Designing a nanobody against PtmA

A histidine stands out from a helix of the target, with glutamates a turn behind it and a leucine and a lysine a turn ahead. The target is PtmA, the glutaminase subunit of glucosamine-6-P synthase from Campylobacterales, and the binder is a 120-residue nanobody modelled against this helix.

Target sequence: MIKDKVVFIIGACGRIGSALSKACLEHNGKIIIADINEEKLSHLVLKLNNKERILSKKIDINDQKAIENCLKEAVLKFGKIDAFVNCAYPVSKDWGKIAYYEASYEQICESLNLHLASFIFVANTMVKFFKKQGFGNIINLSSIMGVYAPKFENYKGTSMQSSLEYSVIKAGINHLGVWLAKELFNTNIRVNSVAFGGIKDNQPQVFLDAYRRCCASKGMLDANDVCGTLIFLMSDYSKFITGQTIIVDDGWGL

Starting nanobody: QLQLVETGGGLVKPGGSLRLSCVVSGFTIIDYIMAWVRQAPGKELEWVSDILASTGEAYYADSVKGRFTISTDNAKNTLYLQMSSLKPEDTAVYYCARDSDDDYVGYGYWGQGTQVTVSS

Folding the sequences together gives this model.
Amino acid sequence: MIKDKVVFIIGACGRIGSALSKACLEHNGKIIIADINEEKLSHLVLKLNNKERILSKKIDINDQKAIENCLKEAVLKFGKIDAFVNCAYPVSKDWGKIAYYEASYEQICESLNLHLASFIFVANTMVKFFKKQGFGNIINLSSIMGVYAPKFENYKGTSMQSSLEYSVIKAGINHLGVWLAKELFNTNIRVNSVAFGGIKDNQPQVFLDAYRRCCASKGMLDANDVCGTLIFLMSDYSKFITGQTIIVDDGWGL
Amino acid sequence: QLQLVETGGGLVKPGGSLRLSCVVSGFTIIDYIMAWVRQAPGKELEWVSDILASTGEAYYADSVKGRFTISTDNAKNTLYLQMSSLKPEDTAVYYCARDSDDDYVGYGYWGQGTQVTVSS
């Protein structure tokens, strides 16, 4: 589906980013994988064991020059970049620890800056590159929390919360895709978001059970469960899909 | 029983060299990603280098790049770290580590460590 397509993945060391990196190679793609964590990045490269089809770079997504240099290096190695996937999940140290309505103005700004502003800023860099290349494809990882309200009852009996800022950020990322897709008409560049349901990551069993009762089948997803949608959106089979938010949530939002 | 035993640490002057060894038993090193990780006094663990033993493909933290070389002798089931141009900042306990069996956890098996002290 993506044979010899060159895919640039940032946030590659996260659960979805690493699963996607593996899936791209299994479908005979070529990848540029970037993350701020040099240890996790090195481990991922070695685990994938496909040096000829991988370029890896330690990158802070807010470092525009580092991204531009990475793009140049990727073109030298692979000749092009077909798709960009933003899997980054940059969070503050206080993430998930602030009770509803208790975040300070500064804490709200920090979350917006780390997560939403970085998606906008990276997208700007990628649009400039793709305009110069004459084609491109941008895919942003979003969340069902950017599409639907949380089901607050599911958090009872746990220390977990669904952050208001997260929902606003992910809704903003969805609309970033809409705005960019329209502005990019006639450029051969498309932009889409994928709004995932929750990804299993050691959540309390009481939460997992409540979550699954809202779903059609398995409930909370594994990272691999979203890779098929991402691969489809990278492929030529989705060439007329742009400006869309594709939901992968096992029916949670219905 | 998995066992990783580090040796070769010691006291060395700045600019000097040391070679660390990690002899492994209970598994065959060629099948795994192996790493060196260090902990300076009062500091967090710091990844130094890793290697895929089957291919020799290796990576280094920026802090040691160009000065340290990781390698394996698969026949002896041994991991090495050749350290050169040593600096006082390299003073730490150095641990040998093996890849975890869980795709989402980095290194899961560790040795007891060997002390490297870089001092005038």

Every structure and binding outcome here is a computational estimate, and none has been measured. Residues are numbered sequentially along each chain, not by an antibody scheme. Each trial makes one mutation in the working design, the best so far, which is initially the starting nanobody.

1. What does I33->Y do in the binder's CDR1? Prediction: The variant scores far below the working design. I33 rests against target H43, L46 and K47, whereas with tyrosine the nanobody cannot be placed reliably. The larger ring may not fit a space that suits a compact, branched side chain.

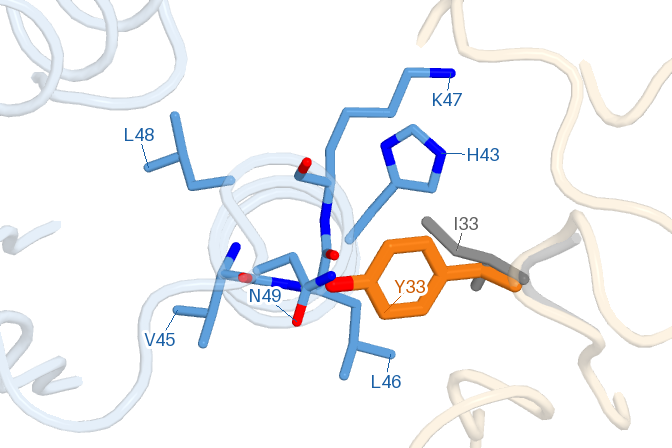
I33->Y overlaid on the earlier pose, with the old side chain gray, the new one orange, and target residues, including H43, L46 and K47, blue. In every panel, a dashed line is a polar contact in that particular model; a bond that most other predictions lack is treated as absent in the text.

2. How does L52->Y fare in CDR2? Prediction: Predicted affinity falls sharply. Leucine lies against target L46 and N49, and the tyrosine variant has no dependable binding arrangement. A close fit between the two leucines is plausibly hard to reproduce with a long, flat ring.

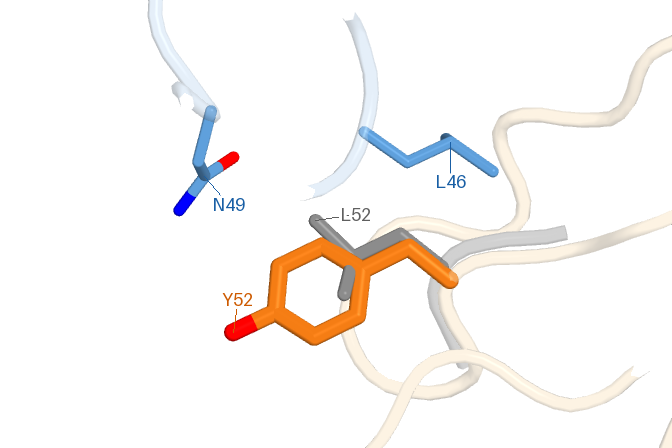
L52->Y beside target L46 and N49.

3. What follows from Y59->L, also in CDR2? Prediction: It scores far below the working design. The tyrosine spans target S42, V45 and L46, while leucine leaves the binder's placement uncertain. Hydrophobic character alone appears insufficient here.

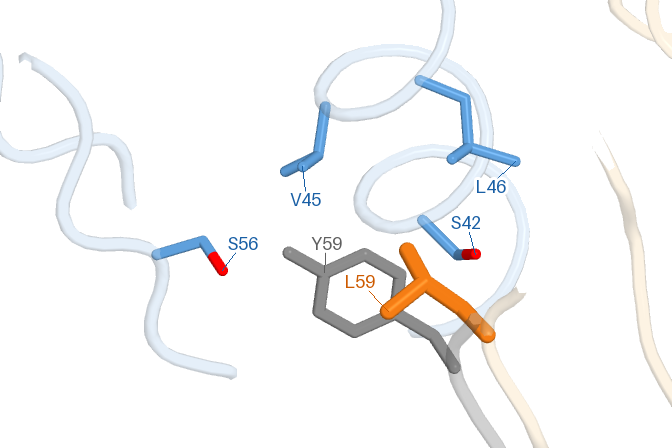
Y59->L with target S42, V45, L46 and S56.

4. What about Y59->N at the same position? Prediction: Predicted affinity falls. Asparagine touches target S42 and hydrogen bonds to it, but gives up the ring's contacts with V45 and L46. Binder Y107 also gains contact with target E39. These additions apparently do not repay the loss of nonpolar coverage.

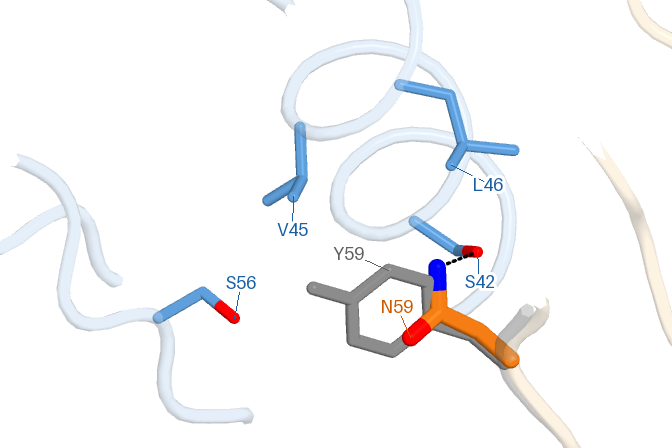
Y59->N with target S42, V45, L46 and S56.

5. How does the design respond to E57->I in CDR2? Prediction: The mutant scores below the working design. Glutamate touches both target L46 and K51, whereas isoleucine keeps only L46. Removing a negative charge near the lysine is a likely cost.

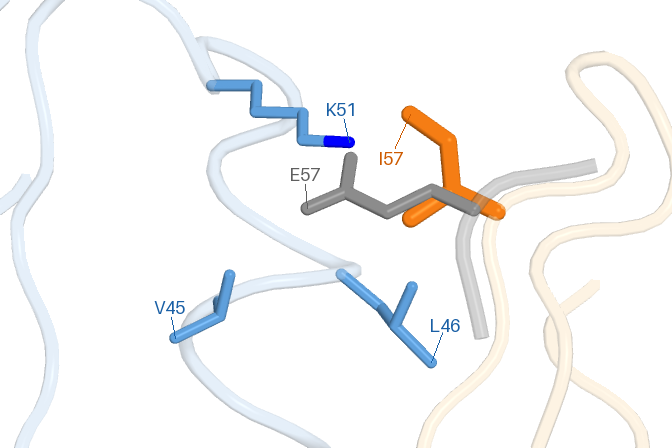
E57->I near target V45, L46 and K51.

6. What happens with an aromatic ring there, E57->Y? Prediction: Predicted affinity falls. Tyrosine keeps the contact with target K51 and loses L46. Elsewhere, binder Y104 gains hydrogen bonds to target K40 and the backbone of C13, and binder V105 meets target H43. That the variant still loses ground suggests again that the acidic group matters.

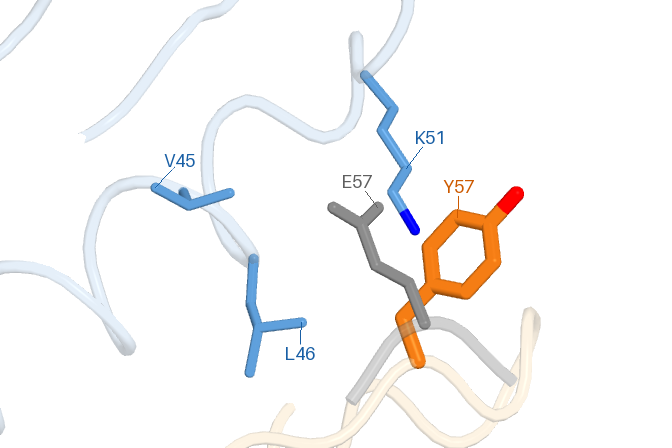
E57->Y near target V45, L46 and K51.

7. What is the effect of Y107->K in CDR3? Prediction: This variant scores far below the working design. Tyrosine leans on target H43, and with lysine no trustworthy complex emerges. A flexible, charged chain is probably a poor substitute for a broad aromatic surface against the histidine.

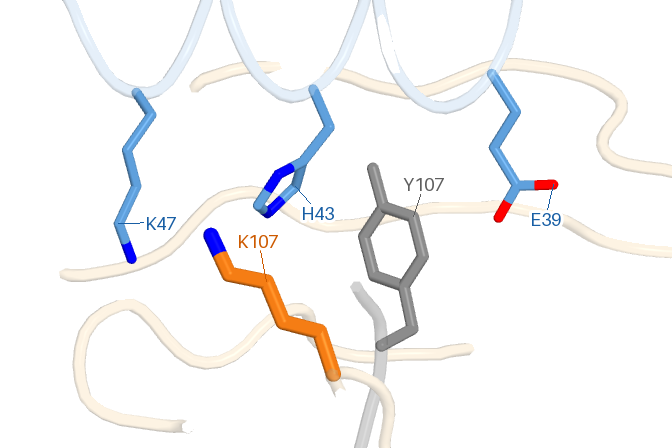
Y107->K overlaid on the earlier pose, with target E39, H43 and K47.

8. Where does G106->A, next door in CDR3, leave the design? Prediction: Predicted affinity rises. Glycine only grazes target H43, while alanine sits against it and forms a hydrogen bond to it through the backbone. The methyl group adds contact surface and may also steady the loop, since alanine allows fewer backbone shapes than glycine. A106 joins the working design.

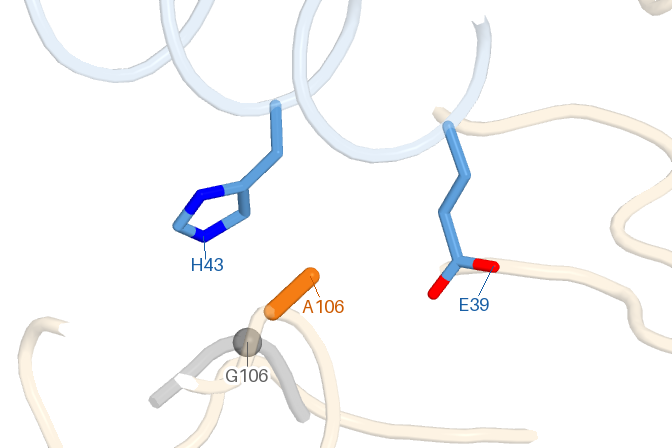
G106->A beside target E39 and H43.

9. What comes of D50->V in CDR2? Prediction: Predicted affinity falls steeply. Valine preserves the contact with target L46 but cannot make aspartate's hydrogen bond to S42, and binder A106 loses its packing against target H43. New salt bridges, from binder K65 to target E38 and from binder D103 to target K47, do not compensate. The bond to S42 may help align the binder along the helix.

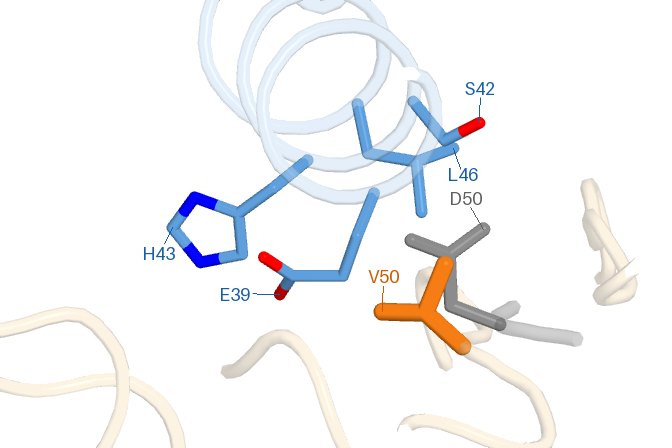
D50->V with target E39, S42, H43 and L46.

10. How does E57->D compare in CDR2? Prediction: It scores about level with the working design. The shorter aspartate trades glutamate's packing against target L46 and K51 for a salt bridge with K51. Set beside the isoleucine and tyrosine results, this suggests that negative charge matters more than length here. The working design keeps E57.

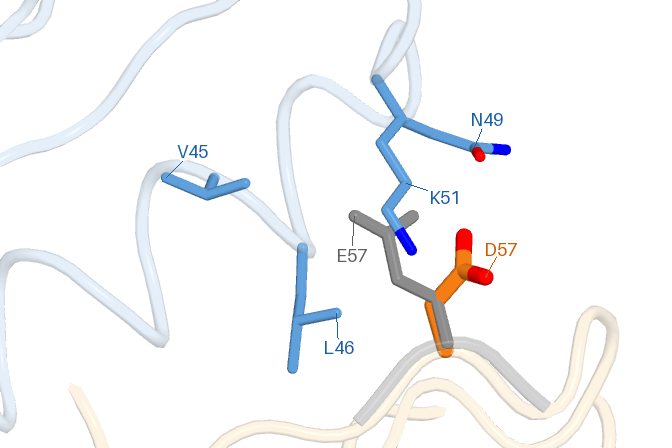
E57->D near target V45, L46, N49 and K51.

11. What does A106->L change in CDR3? Prediction: The variant scores above the working design. The backbone hydrogen bond to target H43 disappears, but leucine stays against that residue and also reaches E39 and K40. Glutamate and lysine have nonpolar stems beneath their charged tips, and covering these may outweigh the lost bond. L106 is carried forward.

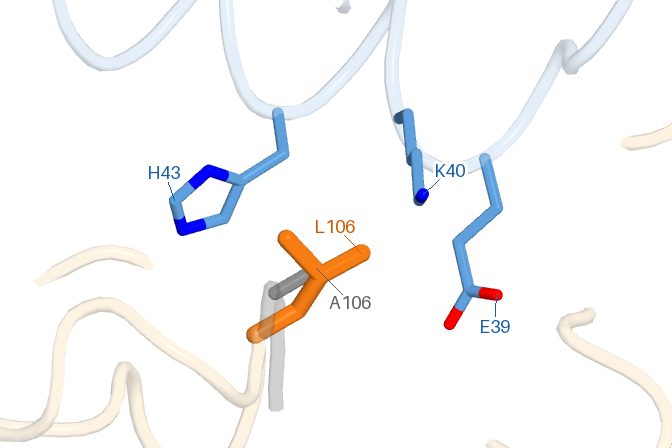
A106->L beside target E39, K40 and H43.

12. How does I51->Y play out in CDR2? Prediction: Predicted affinity falls a long way. Both residues merely brush target L46, so their own contacts do not explain the result. Neighbouring binder L52 loses its contact with target N49, a hint that the bulky ring may disturb the loop.

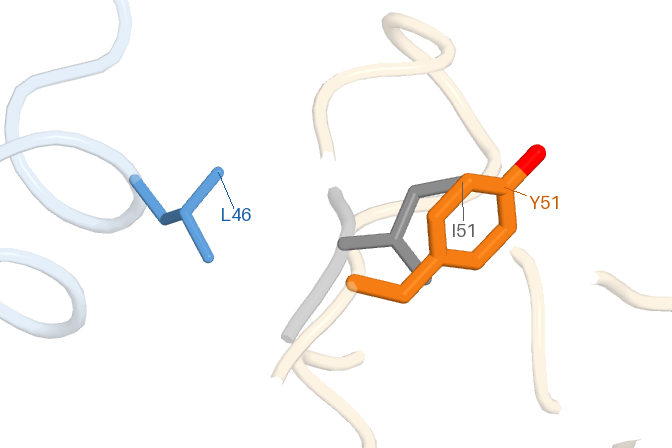
I51->Y with target L46.

13. What results from exchanging rings in CDR3 with Y107->H? Prediction: It scores far below the working design. Tyrosine's contact with target H43 gives way to a complex too uncertain to interpret. Given the lysine result, the position seems to need more than a ring or a long chain, perhaps tyrosine's particular breadth and reach.

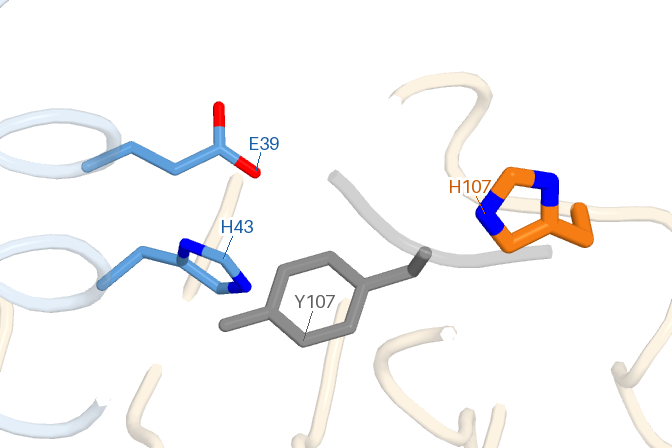
Y107->H overlaid on the earlier pose, with target E39 and H43.

14. What does L52->T do in CDR2? Prediction: There is a large fall in predicted affinity. Leucine touches target L46 and N49, whereas the threonine variant finds no convincing position on the target. With a smaller, polar residue faring poorly just as tyrosine does, leucine's size and nonpolar shape both seem to count.

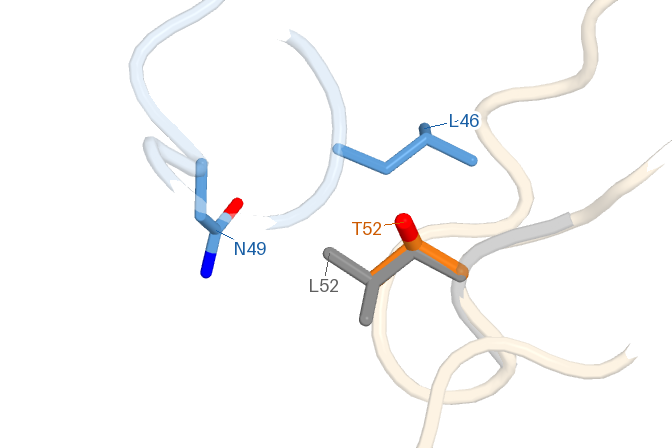
L52->T overlaid on the earlier pose, with target L46 and N49.

15. How does Y59->M fare in CDR2? Prediction: The mutant scores below the working design. Methionine retains tyrosine's contacts with target S42 and L46 but misses V45. Its narrow, flexible chain probably covers this face of the helix less fully than the ring.

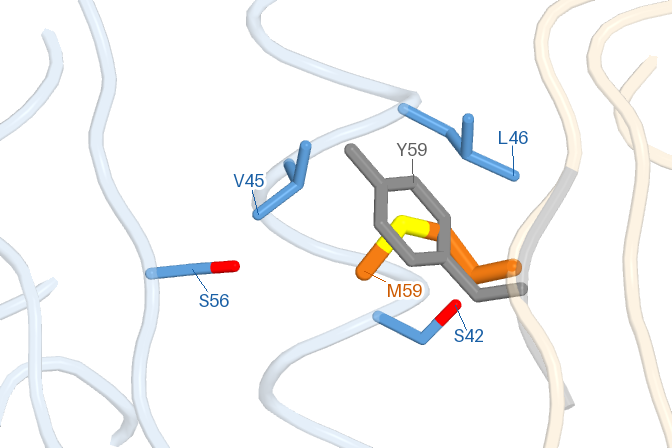
Y59->M with target S42, V45, L46 and S56.

The best design overall comes from trial 11. It differs from the start only by G106->L, reached by way of alanine, and it scores far above the starting nanobody, with a confidently predicted interface.

Final nanobody: QLQLVETGGGLVKPGGSLRLSCVVSGFTIIDYIMAWVRQAPGKELEWVSDILASTGEAYYADSVKGRFTISTDNAKNTLYLQMSSLKPEDTAVYYCARDSDDDYVLYGYWGQGTQVTVSS

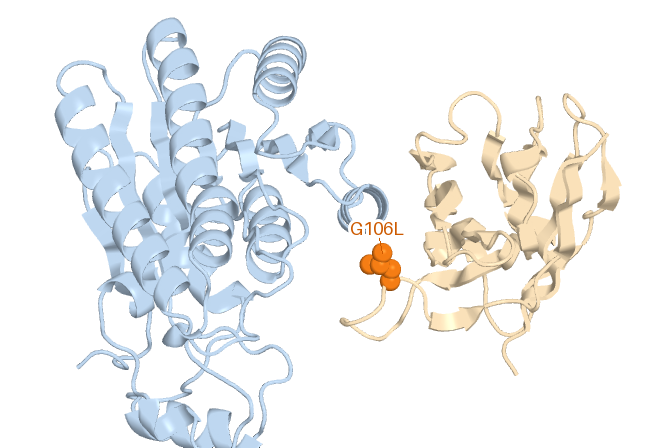
The whole final complex, with the target pale blue, the binder pale orange and the side chain from G106->L as orange spheres.

What does this target want from a binder? The predictions favor close coverage of the target helix from E38 to K47, especially H43 and L46. Binder I33, L106 and Y107 surround target H43, while binder D99 hydrogen bonds to it and forms a salt bridge with target K47. At binder position 106, a nonpolar side chain long enough to reach target E39 and K40 does best of those tried.

Around target L46, the predictions favor a binder with leucine at 52, tyrosine at 59, aspartate at 50 to bond with target S42, and either acidic residue at 57 beside target K51. Binder W47 lies against target E38, E39 and S42, binder D62 pairs with target K58, and binder Y104 touches target R15 and N202, though these positions, like 99, remain untested.

The predictions argue against putting tyrosine at binder positions 33, 51 or 52, shrinking 52 to threonine, or removing the acids at 50 and 57. They also disfavor every replacement tried for the tyrosines at 59 and 107. What they reward is added packing where the binder only skims the helix, with the side chains that already fit left in place.